Nanobody mutations against an Xre family antitoxin

A tyrosine on a helix of the target is the only aromatic residue in a site otherwise made largely of charged, polar and aliphatic side chains. The target is the antitoxin component of a Bacillota toxin-antitoxin system, an Xre family protein, or possibly one domain of it.

Target sequence: MRLDLLNEKIKESGKTMVHLANAVGITREAFYKKLSGEFEFKLSEMNALVEDLRLTKEERDKIFFNEDSE

Starting nanobody: QVQLQESGGGLVQAGGSLRLSCAASGNISSILSMGWYRQAPGKEREFVAAIFSPGYILYADSVKGRFTISRDNAKNTVYLQMNSLKPEDTAVYYCASNGPDYWGQGTQVTVSS

Every structure and outcome here is computed, and none is measured. Numbering runs sequentially along each chain and follows no antibody scheme.

At the start, the binder's Phe52, Tyr56 and Leu58 gather around that target tyrosine, Tyr32. CDR1 lies along the target helix bearing Asn7 and Lys11, CDR3 meets target Arg2 to Asp4, and the framework reaches target Ser36 and Glu38. Each mutant is made from the best binder so far, the incumbent, and compared with it. Mutations are discarded unless the mutant takes its place.

1. What happens when Ile31 goes to Asn in CDR1 and Tyr56 to Gln in CDR2? Prediction: The mutant scores far below the starting design. Ile31 has a backbone hydrogen bond to target Lys11 and Tyr56 rests against target Tyr32, but the mutant cannot be placed reliably. Losing the ring contact is a plausible cost, though the two mutations cannot be separated.

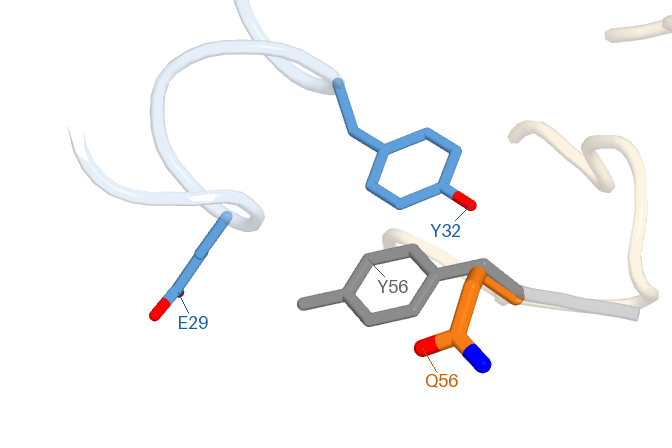
Tyr56 to Gln, overlaid on the incumbent's pose near target Glu29 and Tyr32, with the old side chain gray, the new one orange and target residues blue. In every panel, a dashed line is a polar contact in that particular model; the discussion ignores those that don't recur across predictions.

2. How does the binder respond to Leu32 to Phe in CDR1 and Asn98 to Trp in CDR3? Prediction: The pair is predicted to weaken binding greatly. Leu32 nestles among target Asn7, Ile10, Lys11 and Met17, while Asn98 lies against target Asp4 and Asn7. No dependable arrangement emerges for the mutant, perhaps because bulky rings fit these close quarters poorly.

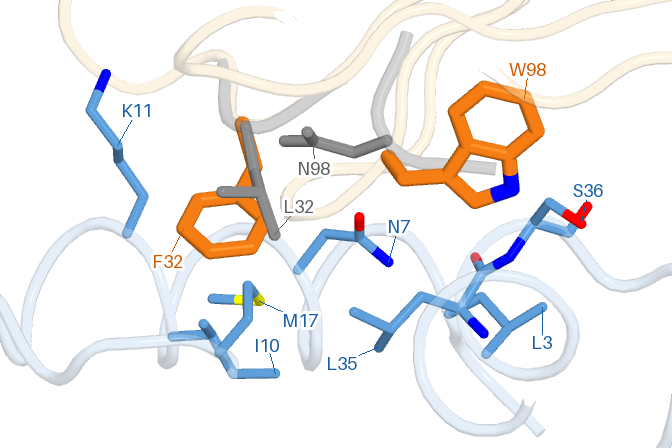
Leu32 to Phe and Asn98 to Trp, overlaid on the incumbent's pose near target Asn7, Ile10, Lys11 and Met17.

3. What follows from Phe52 to Thr in CDR2 and Tyr102 to Gln in CDR3? Prediction: The predicted effect is strongly negative. Phe52 presses on target Tyr32 and Leu35, and Tyr102 touches target Asp4 while hydrogen bonding to target Arg2. Smaller polar side chains probably cannot cover the same surface, although the mutant's own contacts are uncertain.

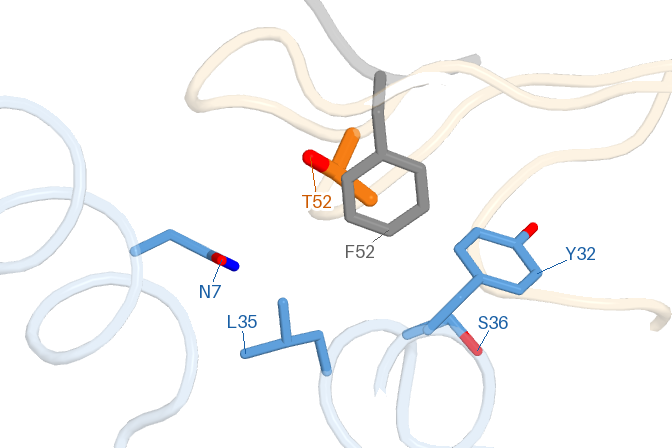
Phe52 to Thr, beside target Asn7, Tyr32, Leu35 and Ser36.

4. Where do Ser33 to Asn in CDR1 and Leu58 to Ile in CDR2 leave the design? Prediction: It scores far below the incumbent. Ser33 hydrogen bonds to target Asn7, and Leu58 leans on target Tyr32 and Lys33. The mutant has no well-defined position on the target. A longer polar group or a shifted branch point might disturb the fit, but the contacts do not explain so large a drop.

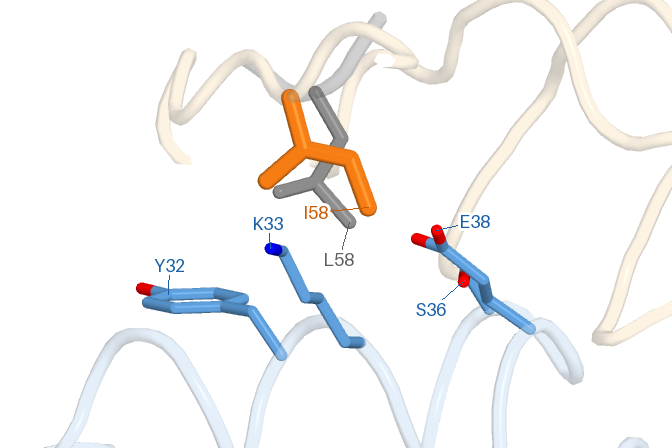
Leu58 to Ile, beside target Tyr32, Lys33, Ser36 and Glu38.

5. What is the effect of Ser53 to Asp and Pro54 to Asp, both in CDR2? Prediction: The pair is predicted to strengthen binding. The old residues only graze the target, whereas Asp53 forms a salt bridge with target Lys11 and Asp54 lies against target Tyr32 and hydrogen bonds to it. Carboxylates suit both a lysine's positive charge and a tyrosine's hydroxyl. These gains apparently outweigh the loss of backbone hydrogen bonds from binder Ser29 and Ile31 to target Lys11. This mutant becomes the incumbent.

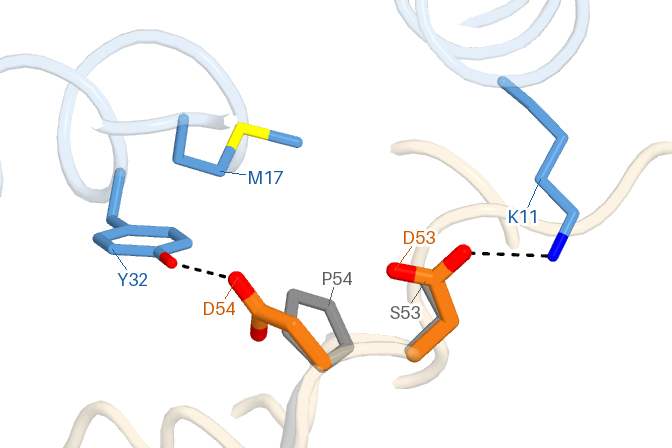
Ser53 to Asp and Pro54 to Asp, with target Lys11, Met17 and Tyr32.

6. How do Leu32 to Asp in CDR1 and Leu58 to Asn in CDR2 fare? Prediction: The mutant scores far below the new incumbent. The leucines supply nonpolar surface, one to target Ile10 and Met17, the other to target Tyr32 and the stem of Lys33. No reliable complex forms in the model, plausibly because polar groups would shed water there without finding good partners.

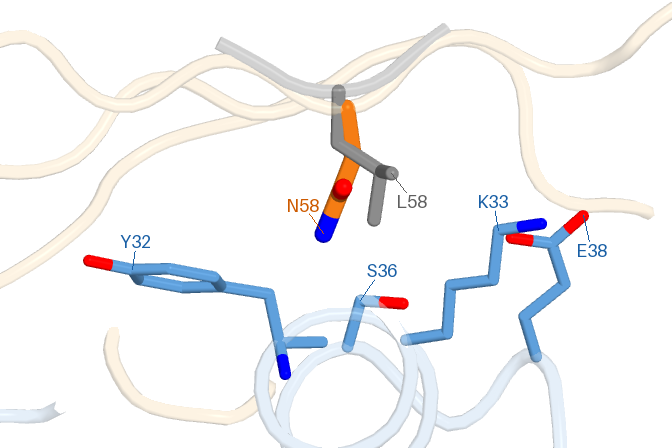
Leu58 to Asn, overlaid on the incumbent's pose near target Tyr32 and Lys33.

7. What comes of Asp54 to Glu in CDR2 and Asn98 to Tyr in CDR3? Prediction: Binding is predicted to weaken sharply. The mutant's placement is unresolved. Glutamate keeps the charge but may overshoot the hydrogen bond to target Tyr32, and tyrosine may crowd the spot where Asn98 meets target Asp4 and Asn7. Either could be responsible.

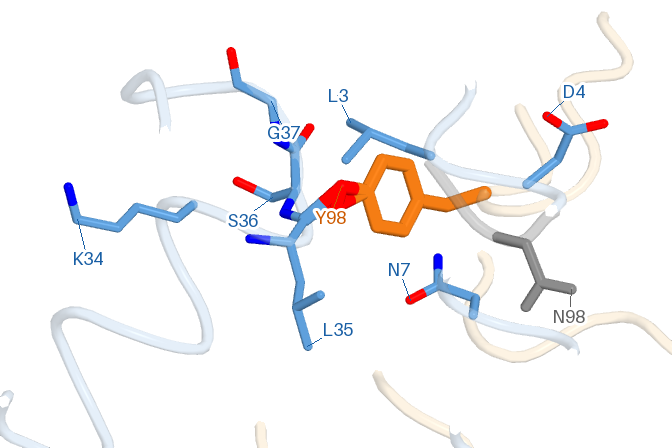
Asn98 to Tyr, among target Leu3, Asp4, Asn7 and Leu35.

8. What if Leu58 goes to Tyr in CDR2 and Asp101 to Leu in CDR3? Prediction: The predicted effect is large and negative. Asp101 hydrogen bonds to the backbone of target Leu3 and Asp4, despite sitting near the like charge of Asp4. Leucine removes both the bonding group and the repulsion, while tyrosine adds bulk where Leu58 meets target Tyr32 and Lys33. Without a trustworthy structure, this mutant alone cannot show which matters.

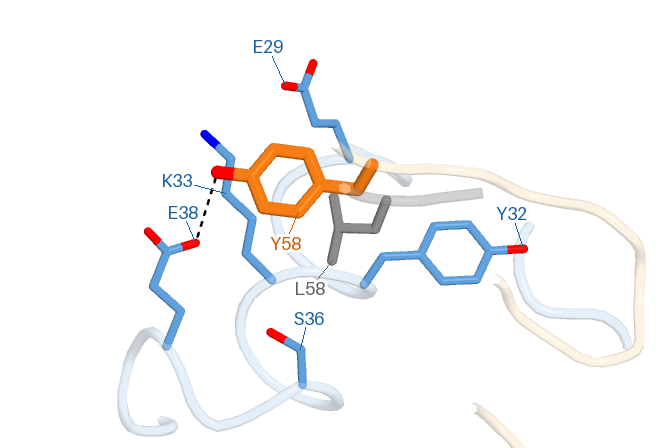
Leu58 to Tyr, beside target Glu29, Tyr32 and Lys33.

9. How does Leu32 to Thr in CDR1 combine with Phe52 to Glu in CDR2? Prediction: The mutant scores far below the incumbent. The nanobody docks differently: Thr32 touches target Thr16, and Glu52 makes a salt bridge with target Arg28 and a hydrogen bond to target Tyr32. These new contacts seem a poor exchange for the nonpolar packing of Leu32 and Phe52.

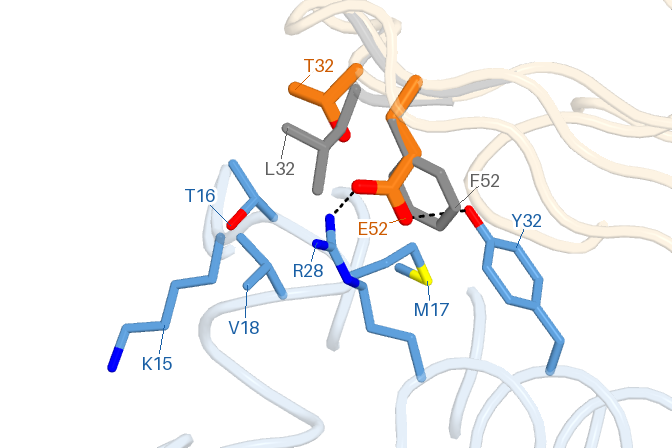
Leu32 to Thr and Phe52 to Glu near target Thr16, Arg28 and Tyr32, with the incumbent overlaid on the mutant's pose.

10. What do Leu32 to Ser in CDR1 and Asp54 to Gln in CDR2 do? Prediction: They are predicted to weaken binding greatly. Ser32 hydrogen bonds to target Asn7 but gives up leucine's broad packing, and Gln54 leaves target Tyr32 for Met17. Binder Ser29 and Ile31 regain their backbone bonds to target Lys11, while binder Asp101 loses its packing against target Asp4. Added hydrogen bonds apparently cannot replace the lost fit.

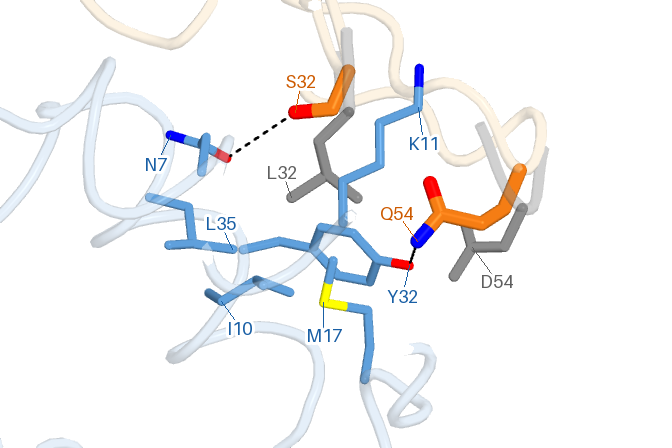
Leu32 to Ser and Asp54 to Gln, with target Asn7, Lys11, Met17 and Tyr32.

11. What results from Ser30 to Glu in CDR1 and Gly99 to Glu in CDR3? Prediction: The predicted effect is strongly negative. Ser30 sits against target Glu8, and Gly99 just brushes target Asn7, Leu35 and Ser36. The mutant finds no settled position. Glu30 may be repelled by the target's glutamate, and Glu99 may lack room where glycine has no side chain to fit.

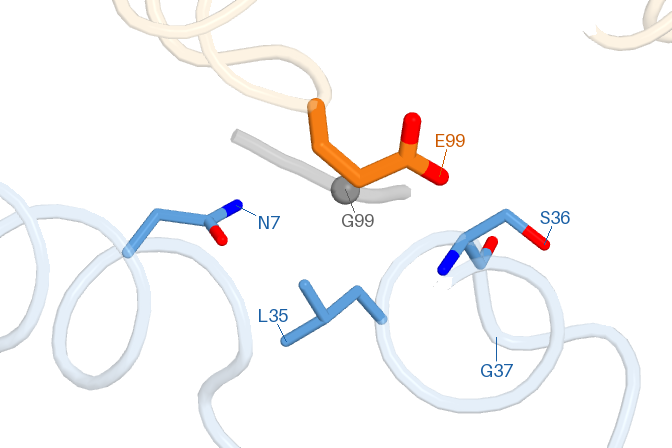
Gly99 to Glu, beside target Asn7, Leu35, Ser36 and Gly37.

12. How does the design take Leu32 to Phe in CDR1 with Tyr102 to Ile in CDR3? Prediction: It scores far below the incumbent. Of leucine's partners, Phe32 keeps only target Asn7, and Ile102 has no lasting contact in place of tyrosine's hold on target Arg2 and Asp4. Binder Phe52 gains target Ser36, but binder Asn98 slips off target Asn7. Both replacements are hydrophobic, which suggests that greasiness alone is not enough.

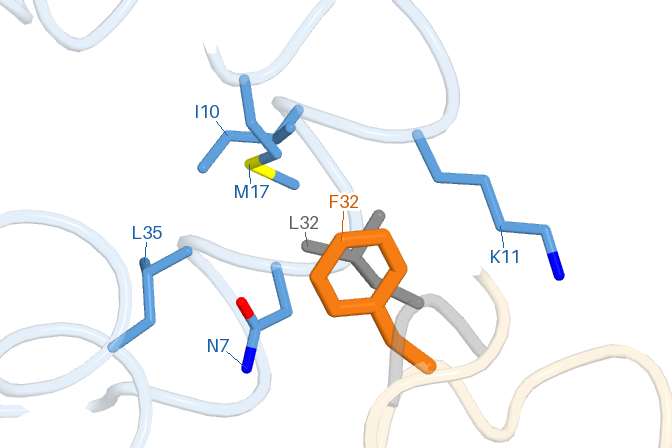
Leu32 to Phe, among target Asn7, Ile10, Lys11, Met17 and Leu35.

13. What is the outcome of Ile31 to Val in CDR1 and Tyr56 to Glu in CDR2? Prediction: A large weakening of binding is predicted. Ile31 only skims target Lys11 in this incumbent, so suspicion falls more on swapping a ring for a charge beside target Tyr32. That remains an inference, since the mutant cannot be positioned with confidence.

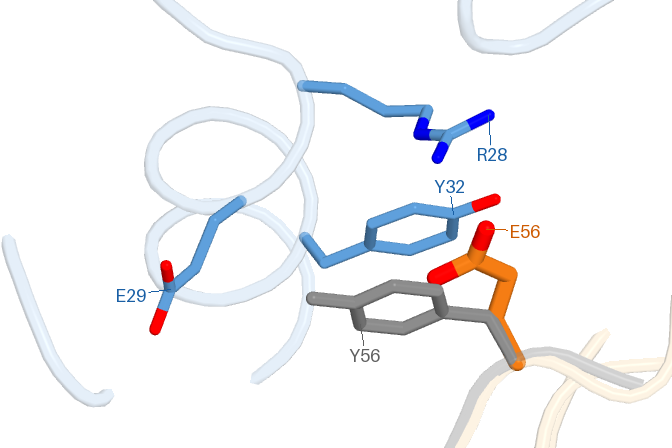
Tyr56 to Glu, overlaid on the incumbent's pose near target Arg28, Glu29 and Tyr32.

14. What happens with Ser33 to Asn in CDR1 and Gly99 to Glu in CDR3? Prediction: The mutant scores far below the incumbent. Both old residues touch the target only lightly here, as do the new ones, Asn33 at target Asn7 and Leu35 and Glu99 at target Leu3 and Asp4. Binder Leu32 comes away from target Ile10 and Lys11, and binder Phe47 from target Ser36. These indirect losses may outweigh new contacts from binder Ser29 to target Lys11 and binder Phe52 to target Ser36.

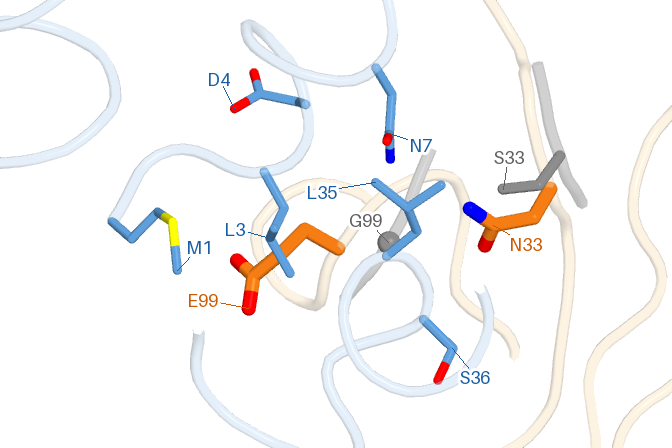
Ser33 to Asn and Gly99 to Glu, with target Leu3, Asp4, Asn7 and Leu35.

15. How do Ser33 to Leu in CDR1 and Asp101 to Leu in CDR3 fare? Prediction: The predicted effect is positive. Leu33 settles against target Asn7 and Ser36, seemingly filling space that serine leaves open. Leu101 lies along target Arg2, giving up aspartate's hydrogen bonds but removing a negative charge beside target Asp4. Binder Asn98 gains a backbone hydrogen bond to target Asn7, while binder Pro100 leaves target Leu3. Neither mutation can claim the gain alone, but the presence of Leu101 here points to Tyr58 as the likelier trouble in mutant 8. Both leucines are carried forward.

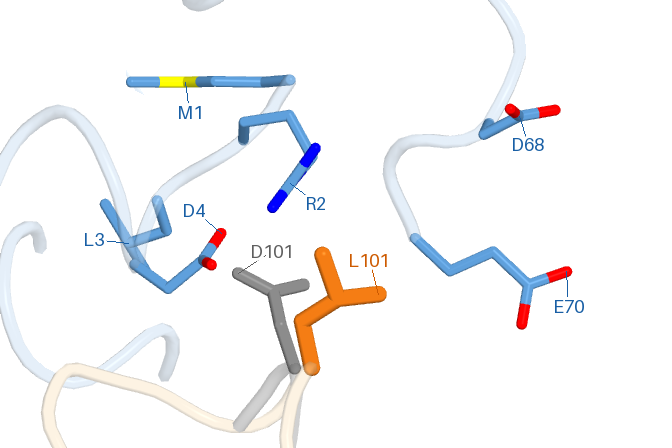
Asp101 to Leu, beside target Arg2, Leu3 and Asp4.

16. What follows from Tyr56 to Asp in CDR2 and Asn98 to Asp in CDR3? Prediction: The pair is predicted to weaken binding greatly. The mutant has no convincing placement. Asp56 lacks the ring that meets target Tyr32, and Asp98, though shaped like asparagine, would put a like charge against target Asp4. Both are plausible costs.

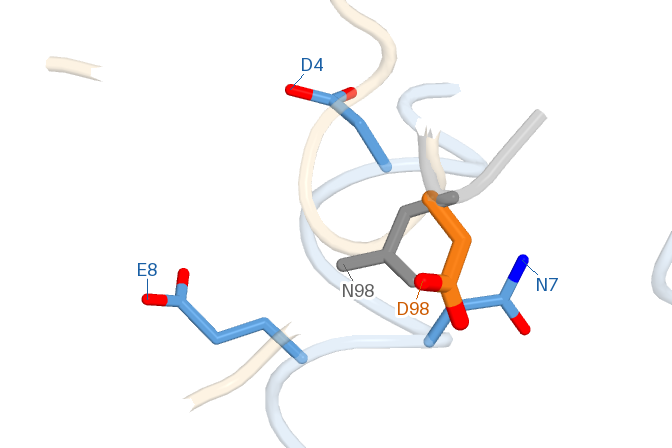
Asn98 to Asp, overlaid on the incumbent's pose near target Asp4, Asn7 and Glu8.

The best design is mutant 15, which combines Ser33 to Leu, Ser53 to Asp, Pro54 to Asp and Asp101 to Leu. It scores far above the start, and its interface is predicted with confidence.

Final sequence: QVQLQESGGGLVQAGGSLRLSCAASGNISSILLMGWYRQAPGKEREFVAAIFDDGYILYADSVKGRFTISRDNAKNTVYLQMNSLKPEDTAVYYCASNGPLYWGQGTQVTVSS

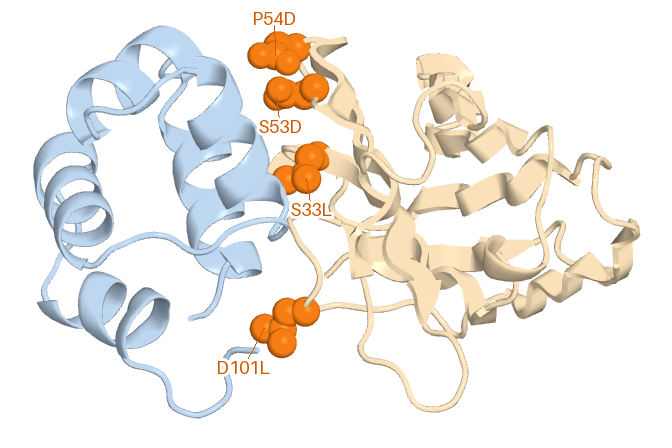
The whole final complex, with the target pale blue, the binder pale orange and the side chains that differ from the start as orange spheres.

Against this target, the predictions favor a closely fitted nonpolar core. Binder Leu32 sits among target Asn7, Ile10, Lys11 and Met17, binder Leu33 reaches target Asn7 and Ser36, and binder Phe52, Tyr56 and Leu58 surround target Tyr32. Beside this core they favor aspartates at binder positions 53 and 54, matched to target Lys11 and Tyr32. In CDR3 they favor a compact, neutral Asn98 and Gly99, with Leu101 toward target Arg2 and Tyr102 retained. Framework Tyr37 and Phe47 contact target Ser36 but remain untested.

The predictions disfavor mutants that make the core polar, put rings at binder positions 32, 58 or 98, or add negative charge near target Asp4 or Glu8. Because every mutation comes in a pair, each preference at a single position is an inference.